The target is an AlpA family phage regulatory protein from Moraxella, possibly a single domain of it: MQTLSKGGLSTAKDILPLLPFGRTTLWRKCKNGKFPKPQRLNASVTVWRNDEVNGWLANPSAWENFA

The starting binder is a nanobody of 126 residues: QVQLVESGGALVQPGGSLRLSCAASGFSSYILVMRWYRQAPGKEREWVAAILLGSERTTYEDSVKGRFTISRDDARNTVYLQMNSLKPEDTAVYYCAASDTVVPPSTRDDKEYSHWGQGTQVTVSS

The two are predicted to dock like this:
Amino acid sequence: MQTLSKGGLSTAKDILPLLPFGRTTLWRKCKNGKFPKPQRLNASVTVWRNDEVNGWLANPSAWENFA
Amino acid sequence: QVQLVESGGALVQPGGSLRLSCAASGFSSYILVMRWYRQAPGKEREWVAAILLGSERTTYEDSVKGRFTISRDDARNTVYLQMNSLKPEDTAVYYCAASDTVVPPSTRDDKEYSHWGQGTQVTVSS
């Protein structure tokens, strides 16, 4: 229900309200491969693919324990 | 319609190398996980390697670690399996599978949510 539109891109501002953690944890999880990696749209804007974030939201444990 | 097409299988001598490709087309959903499996004659299909596309994390079955490398192209529509130092026991039909959900690689039974190719034969023989 609380998911991002398919095929789109979102910023941290867009995804943080959907997550059970805050900005510091978000960046740490990205660095450690425990959350989808962002891409830079330009020098100032970092985005995530909505479909990847939705994949994480559907089963965070499976994503984080992918090994 | 959804299709996965493997290619690159061949007959090689022990110690040789091959690169398999798996091309995906026709998906309406974003693919999150791509895997390689293999099946030798008379044996159960076994998992070989997997890649979680959103994080670039890869995992490998123990017997292929250090010899096989899974990778993807920039469009995330093609996945490769680079196989080095091939042994006769690597002889099998190799299959790729794709999923739009994240399932741990430890399960062999994720095919209900994955699409499979027809397979490509790899034979390692002296």
């Amino acid at each position: 229900m609380q998911t991002l539109s398919k095929g789109g891109l979102s910023t941290a501002k867009d995804i943080l309200p959907l997550l059970p953690f805050g900005r510091t944890t978000l960046w740490r999880k990205c660095k450690n491969g425990k959350f989808p990696k962002p891409q830079r749209l330009n020098a100032s804007v970092t985005v995530w693919r909505n479909d990847e974030v939705n994949g994480w939201l559907a089963n965070p444990s499976a994503w984080e324990n992918f090994a | 319609q959804v299709q996965l097409v493997e290619s690159g299988g061949a007959l090689v001598q022990p110690g040789g190398s091959l690169r398999l490709s798996c091309a995906a087309s026709g998906f309406s959903s974003y693919i999150l996980v791509m895997r390689w499996y293999r099946q030798a004659p008379g044996k159960e299909r076994e998992w070989v390697a997997a890649i979680l596309l959103g994080s670039e994390r890869t995992t490998y079955e123990d017997s292929v670690k250090g010899r096989f490398t899974i990778s993807r192209d920039d469009a995330r529509n093609t996945v490769y399996l680079q196989m080095n130092s091939l042994k006769p026991e690597d002889t099998a039909v190799y299959y790729c599978a794709a999923s739009d959900t994240v399932v741990p690689p430890s399960t062999r039974d994720d095919k209900e949510y994955s699409h499979w190719g027809q397979g490509t034969q790899v034979t390692v023989s002296s």

The site combines the target's helical residues Asp51, Glu52, Gly55, Ala62 and Trp63 with its loop residues Gly33, Pro36, Lys37, Arg49, Phe66 and Ala67. Numbering runs sequentially along each chain and follows no antibody scheme. Every structure here is predicted, and every verdict on binding rests on a computed interface score, not a measurement.

At the outset, the binder's Val33 in CDR1, Leu52 and Thr59 in CDR2, and Val102 and Pro105 in CDR3 cover the nonpolar part of the site, while its Tyr30 and framework Arg76 face the charged part. Each design is made from, and compared with, the best design so far, initially this starting nanobody.

What happens with Y30R/V33D/S55L? The design is predicted to bind far worse, and it cannot be placed reliably on the target. The binder's Tyr30 originally lies against target Arg49, Asp51 and Glu52, its Val33 meets target Phe66, and its Ser55 only grazes the surface. An aspartate beside a phenyl ring is a plausible cost, though any of the substitutions could contribute.

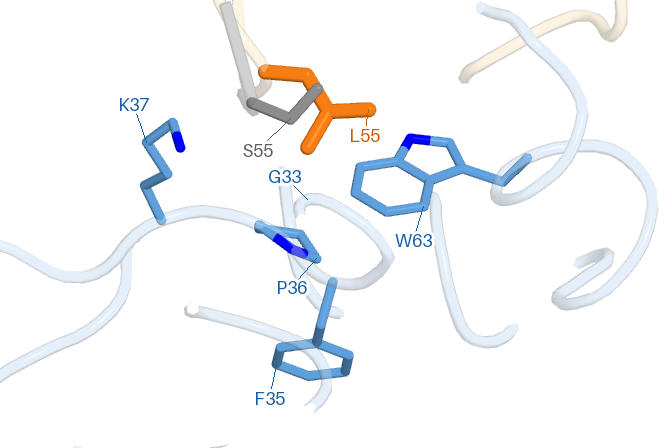
S55L is shown with the old side chain in gray, the new one in orange, and target residues including Gly33, Lys37 and Trp63 in blue. Only one of the repeated predictions is pictured each time, with dashes for its possible hydrogen bonds; the text follows the consensus of the predictions, so the two can differ.

How does L52I/T59I/V103N fare? Predicted binding is reduced, and the binder's position becomes uncertain. Its Leu52 normally rests on target Trp63 and Phe66, with Thr59 against target Ala67 and Val103 at the fringe. Isoleucine branches closer to the backbone than leucine and may fit the rings less well, but that substitution is not isolated.

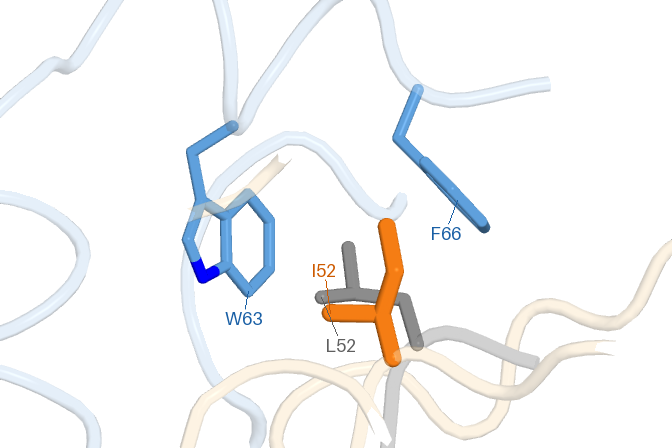
L52I is shown beside target Trp63 and Phe66.

What about L52D/G54Q/R57S? Predicted affinity falls sharply, leaving no dependable model of the complex. In the starting binder, Gly54 makes a backbone hydrogen bond with target Lys37, and Arg57 bonds to the target backbone at Gly33, Trp63, Glu64 and Phe66. Serine is presumably too short to span that network, while aspartate at binder position 52 would bring charge into an aromatic patch.

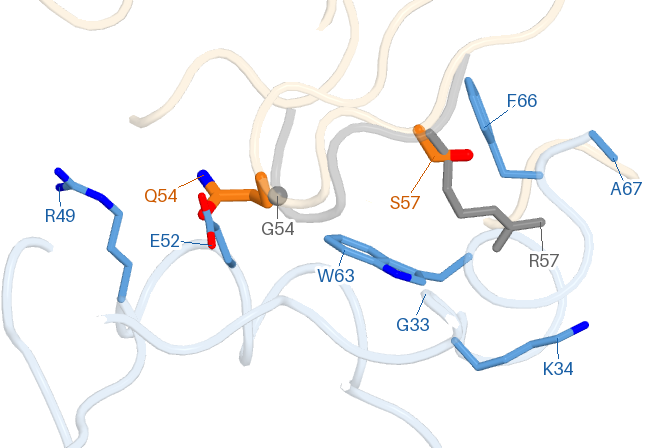
R57S and G54Q are laid onto the earlier pose, with target residues including Gly33, Glu52, Trp63 and Phe66.

Where does L52I/R57E lead? This design is far inferior by the score, with no trustworthy placement. Arginine donates hydrogen bonds to backbone carbonyls, which glutamate cannot do. Since the earlier design containing L52I loses less, the charge reversal is a likely contributor, although the accompanying substitutions differ.

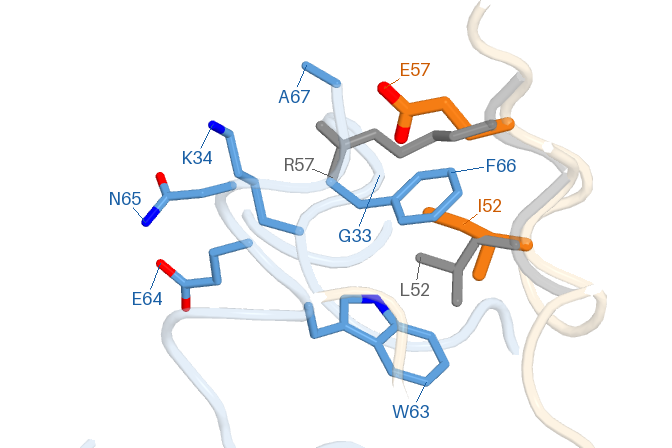
R57E and L52I are overlaid on the earlier pose near target Gly33, Lys34, Trp63 and Phe66.

What do the phenylalanines of Y30F/L52F do? They are predicted to impair binding severely, and the new contacts cannot be read. Binder position 30 loses the hydroxyl that can bond to target Glu52. Position 52 gains a rigid ring, which may be too bulky for leucine's place against target Trp63 and Phe66.

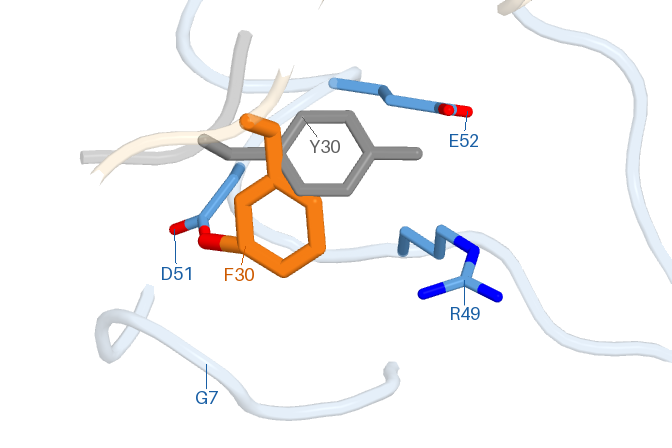
Y30F is shown with target Arg49, Asp51 and Glu52.

How does Y30R/V102F compare? It is predicted to bind much worse, and no clear arrangement emerges. The binder's Val102 fits against target Ala62 and Trp63, where phenylalanine might crowd the surface. Arginine at binder position 30 would meet mixed charges, with target Arg49 beside the acidic residues.

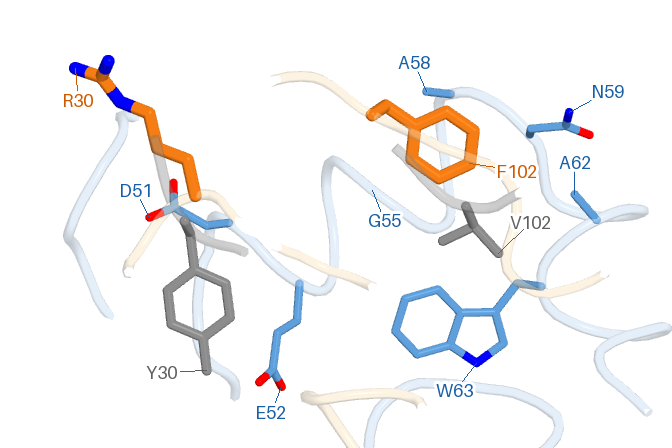
V102F and Y30R are placed on the earlier pose with target Asp51, Glu52, Ala62 and Trp63.

What follows from the glutamates of L52E/S55E? Predicted binding is greatly reduced, and the docking is unresolved. Target Lys37 might seem to invite an acid, but both binder positions also border target Trp63. Losing leucine's nonpolar contact and stripping water from carboxylates probably outweigh any attraction.

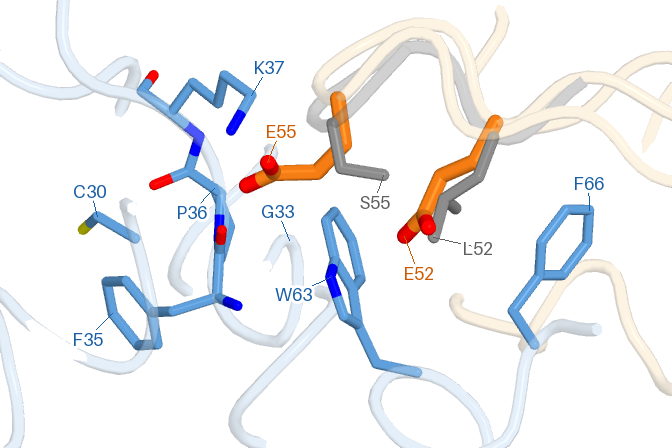
S55E and L52E are superimposed on the earlier pose near target Lys37, Trp63 and Phe66.

And Y30N/L52F? Predicted affinity drops steeply, again without a reliable complex. Asparagine offers less surface than the binder's Tyr30 lays against the target's charged patch. L52F is common to this design and Y30F/L52F, which casts suspicion on it without proving the case.

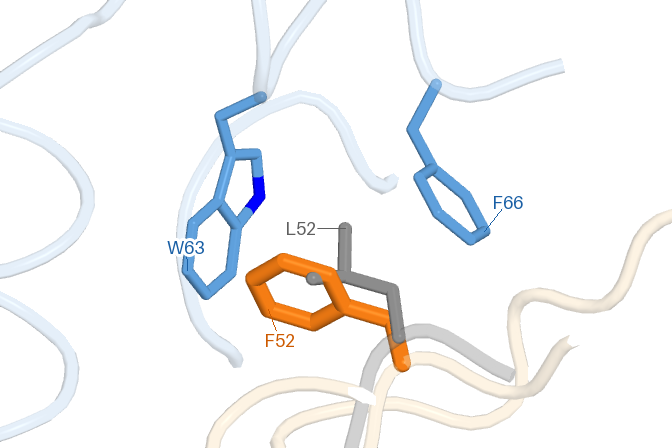
L52F is laid onto the earlier pose beside target Trp63 and Phe66.

What does S55N/T59V bring? Predicted binding is improved, and this becomes the best design so far. Where serine hardly reaches the target, the binder's Asn55 hydrogen bonds to the backbone of target Gly33 and leans on target Trp63. Binder Val59, with a methyl in place of threonine's hydroxyl, contacts target Phe66 as well as Ala67. Either could explain the gain. Meanwhile, binder Tyr30 leaves target Arg49 and Glu52 and picks up target Lys6.

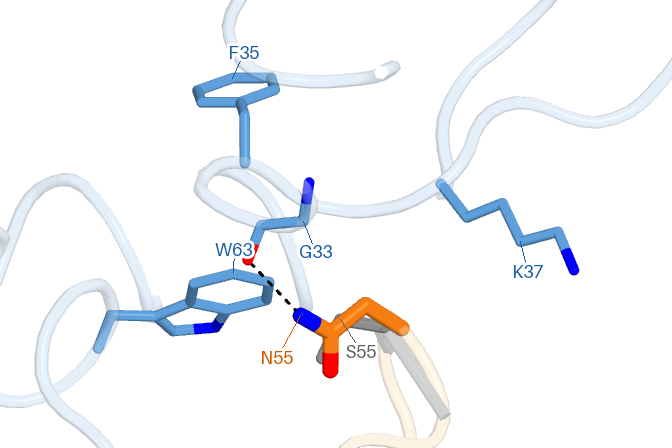
S55N is shown among target Gly33, Phe35, Lys37 and Trp63.

From this new base, what comes of L52F/L53F/V59L? The design is predicted to bind far worse, and its placement is uncertain. All the substitutions enlarge CDR2 side chains. The binder's Leu53 only skims target Glu52, but its Leu52 and Val59 already sit against target Phe66, so crowding there is a reasonable guess.

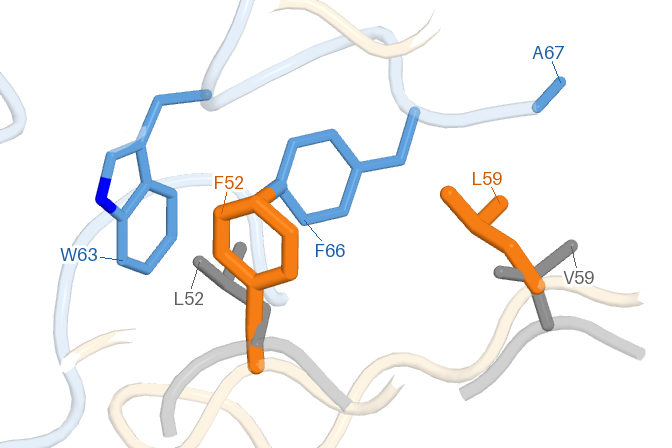
L52F and V59L are shown with target Trp63, Phe66 and Ala67.

How does Y30V/V103I turn out? It is superior by the score, and both substitutions are carried forward. The binder's Val30 keeps tyrosine's contact with target Lys6 but not with Asp51, while its Ile103 brushes target Phe66 just as valine does. These contacts do not explain the gain, though they show that position 30 can do without a ring.

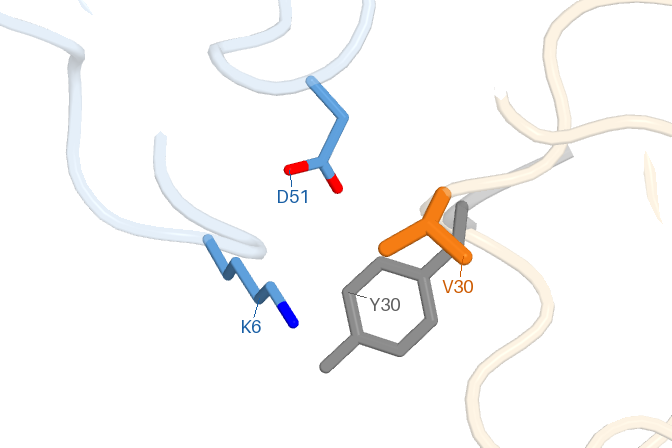
Y30V is shown near target Lys6 and Asp51.

What is the effect of S29Y/P104M/P105A? Predicted affinity falls. The binder's Ser29 hydrogen bonds to target Asp51, whereas Tyr29 finds no lasting partner. Binder Met104 scarcely reaches the target, and Ala105 keeps proline's contacts with target Phe66 and Ala67, adding a backbone bond to the latter. Elsewhere, binder Asn55 loses contact with target Lys37, and binder Arg57 loses its bond to target Phe66. These losses may outweigh the new bond.

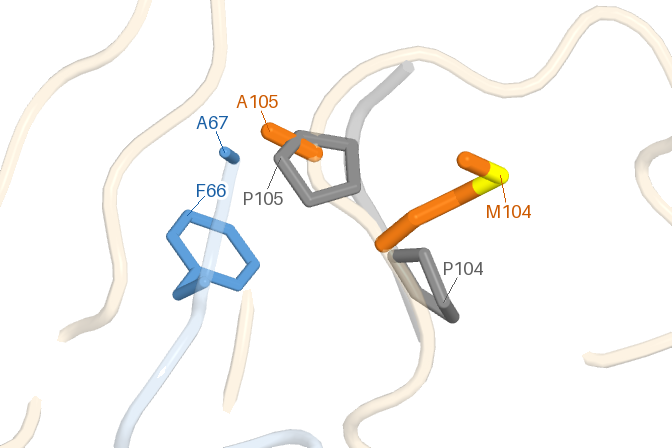
P105A and P104M are shown beside target Phe66 and Ala67.

What if the combination is S29Y/I31L? Predicted binding is sharply reduced. The bond to target Asp51 disappears again, and binder position 31 gives up a faint contact with target Glu52. Such modest changes do not account for so large a drop, and an altered CDR1 shape is only a conjecture.

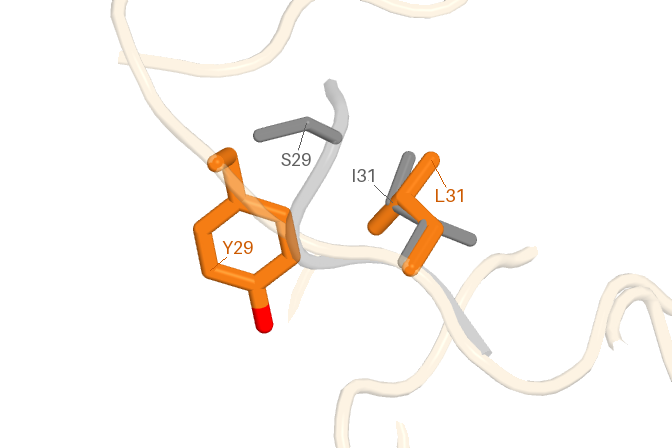
S29Y and I31L are shown with the old binder laid onto the new pose and no target residue near enough to draw.

And S29Y/E56D/P105A? This design is predicted to bind better and becomes the best design so far. The binder's Tyr29 again lacks a stable contact, its shorter Asp56 gives up glutamate's salt bridge with target Lys37, and its Ala105 stays against target Phe66 and Ala67. The contacts offer no clear reason for the gain. Comparison with S29Y/P104M/P105A suggests that gaining Asp56, keeping Pro104, or both make the difference.

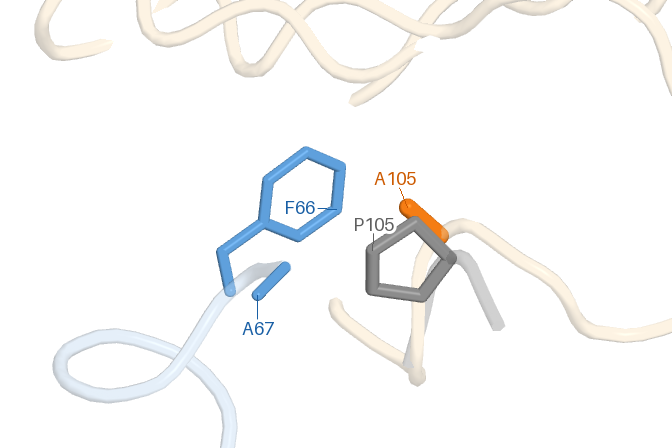
P105A is shown with target Phe66 and Ala67.

What happens when side chains shrink in N55A/A105G? The pair is predicted to impair binding. The binder's Ala55 still touches target Trp63 but loses asparagine's bond to target Gly33 and contact with Lys37. Binder Gly105 no longer holds against target Phe66 and Ala67. A bond gained between binder Arg57 and the backbone of target Trp63 apparently does not compensate.

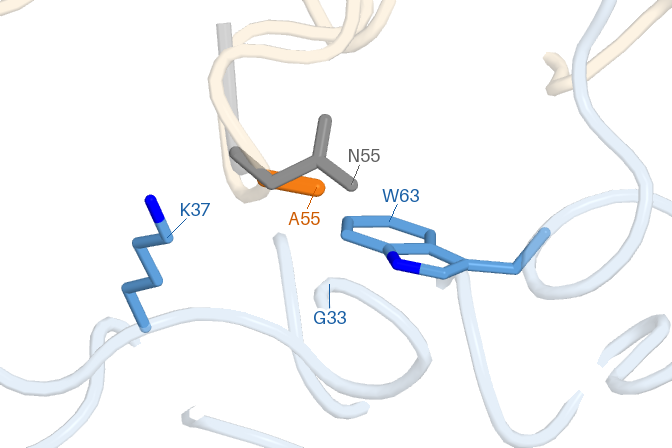
N55A is shown near target Gly33, Lys37 and Trp63.

How does L52Y/N55D do? It is much inferior by the score, and the model settles on no reliable arrangement. Tyrosine puts a large, polar-tipped ring where the binder's Leu52 meets target Trp63 and Phe66. Aspartate lacks the amide donor that binder Asn55 can offer to target Gly33. Both may hurt.

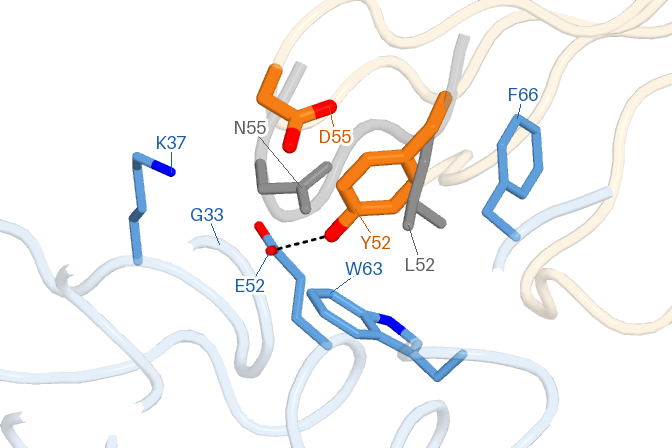
L52Y and N55D are shown with target residues including Gly33, Lys37, Trp63 and Phe66.

What does I51M/N55D give? Predicted affinity falls a long way. Binder position 51 remains at the edge of target Phe66. Binder Asp55 forms hydrogen bonds with target Lys37 and Trp63 but loses the one to Gly33, and binder Ala50 loses contact with target Phe66. The spot seems to prefer a neutral donor to a partly buried charge, although methionine may also disturb its neighbors.

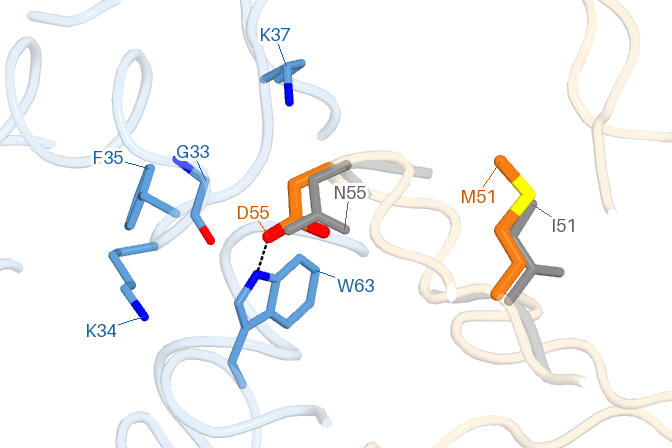
N55D and I51M are shown with target residues including Gly33, Lys37 and Trp63.

What results from V33T/G54H? The design is predicted to bind far worse, with no dependable view of its contacts. Threonine adds a hydroxyl where the binder's Val33 meets target Phe66. Histidine adds bulk where binder Gly54 bonds to the backbone of target Lys37, and may block that close approach.

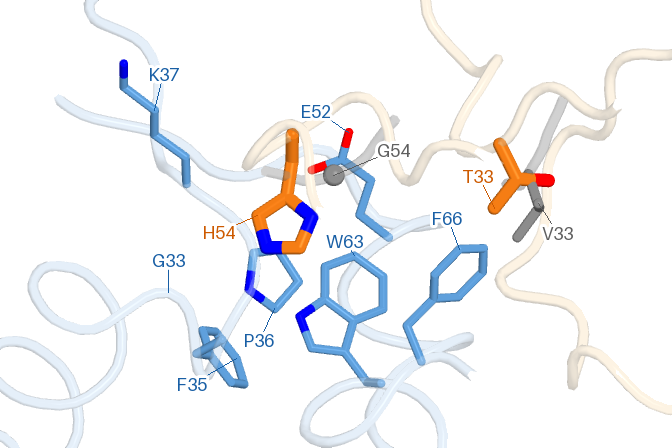
G54H and V33T are shown with target residues including Pro36, Lys37, Trp63 and Phe66.

The best design overall carries S29Y/Y30V/S55N/E56D/T59V/V103I/P105A and is predicted to bind far better than the starting nanobody: QVQLVESGGALVQPGGSLRLSCAASGFSYVILVMRWYRQAPGKEREWVAAILLGNDRTVYEDSVKGRFTISRDDARNTVYLQMNSLKPEDTAVYYCAASDTVIPASTRDDKEYSHWGQGTQVTVSS

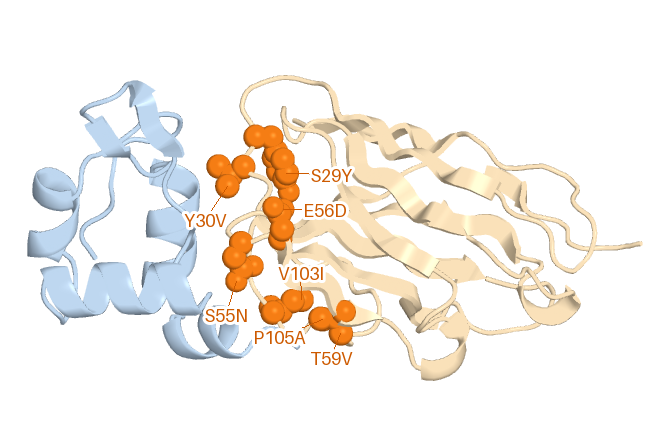
The whole final complex is shown with the target in pale blue, the binder in pale orange, and the side chains that differ from the start as orange spheres.

So what does this target want from a binder? The predictions favor small to medium nonpolar side chains around its Trp63 and Phe66 and the neighboring Ala62 and Ala67. The binder supplies these through Val33, Ala50, Leu52, Val59, Val102 and Ala105. Every design that replaces Leu52 is predicted to bind worse, though none changes it alone.

The predictions also favor hydrogen bonds from CDR2 to the target's backbone: binder Gly54 to target Lys37, binder Asn55 to target Gly33, and binder Arg57 to target Phe66. At the charged edge of the final model, binder Arg76 forms a salt bridge with target Glu52, binder Leu32 lies against that same residue, and binder Val30 rests on target Asp51. Some polar contacts appear dispensable, including the earlier ones at binder positions 29, 30 and 56.

Because the substitutions come in groups, the warnings are inferences. On the binder, the predictions argue against acids at positions 33, 52, 55 and 57, against rings at 52, 54 and 102, and against trimming 55 and 105 until their contacts vanish. They favor a close, nonpolar fit over the target's aromatic pair, bordered by hydrogen bonds to its backbone.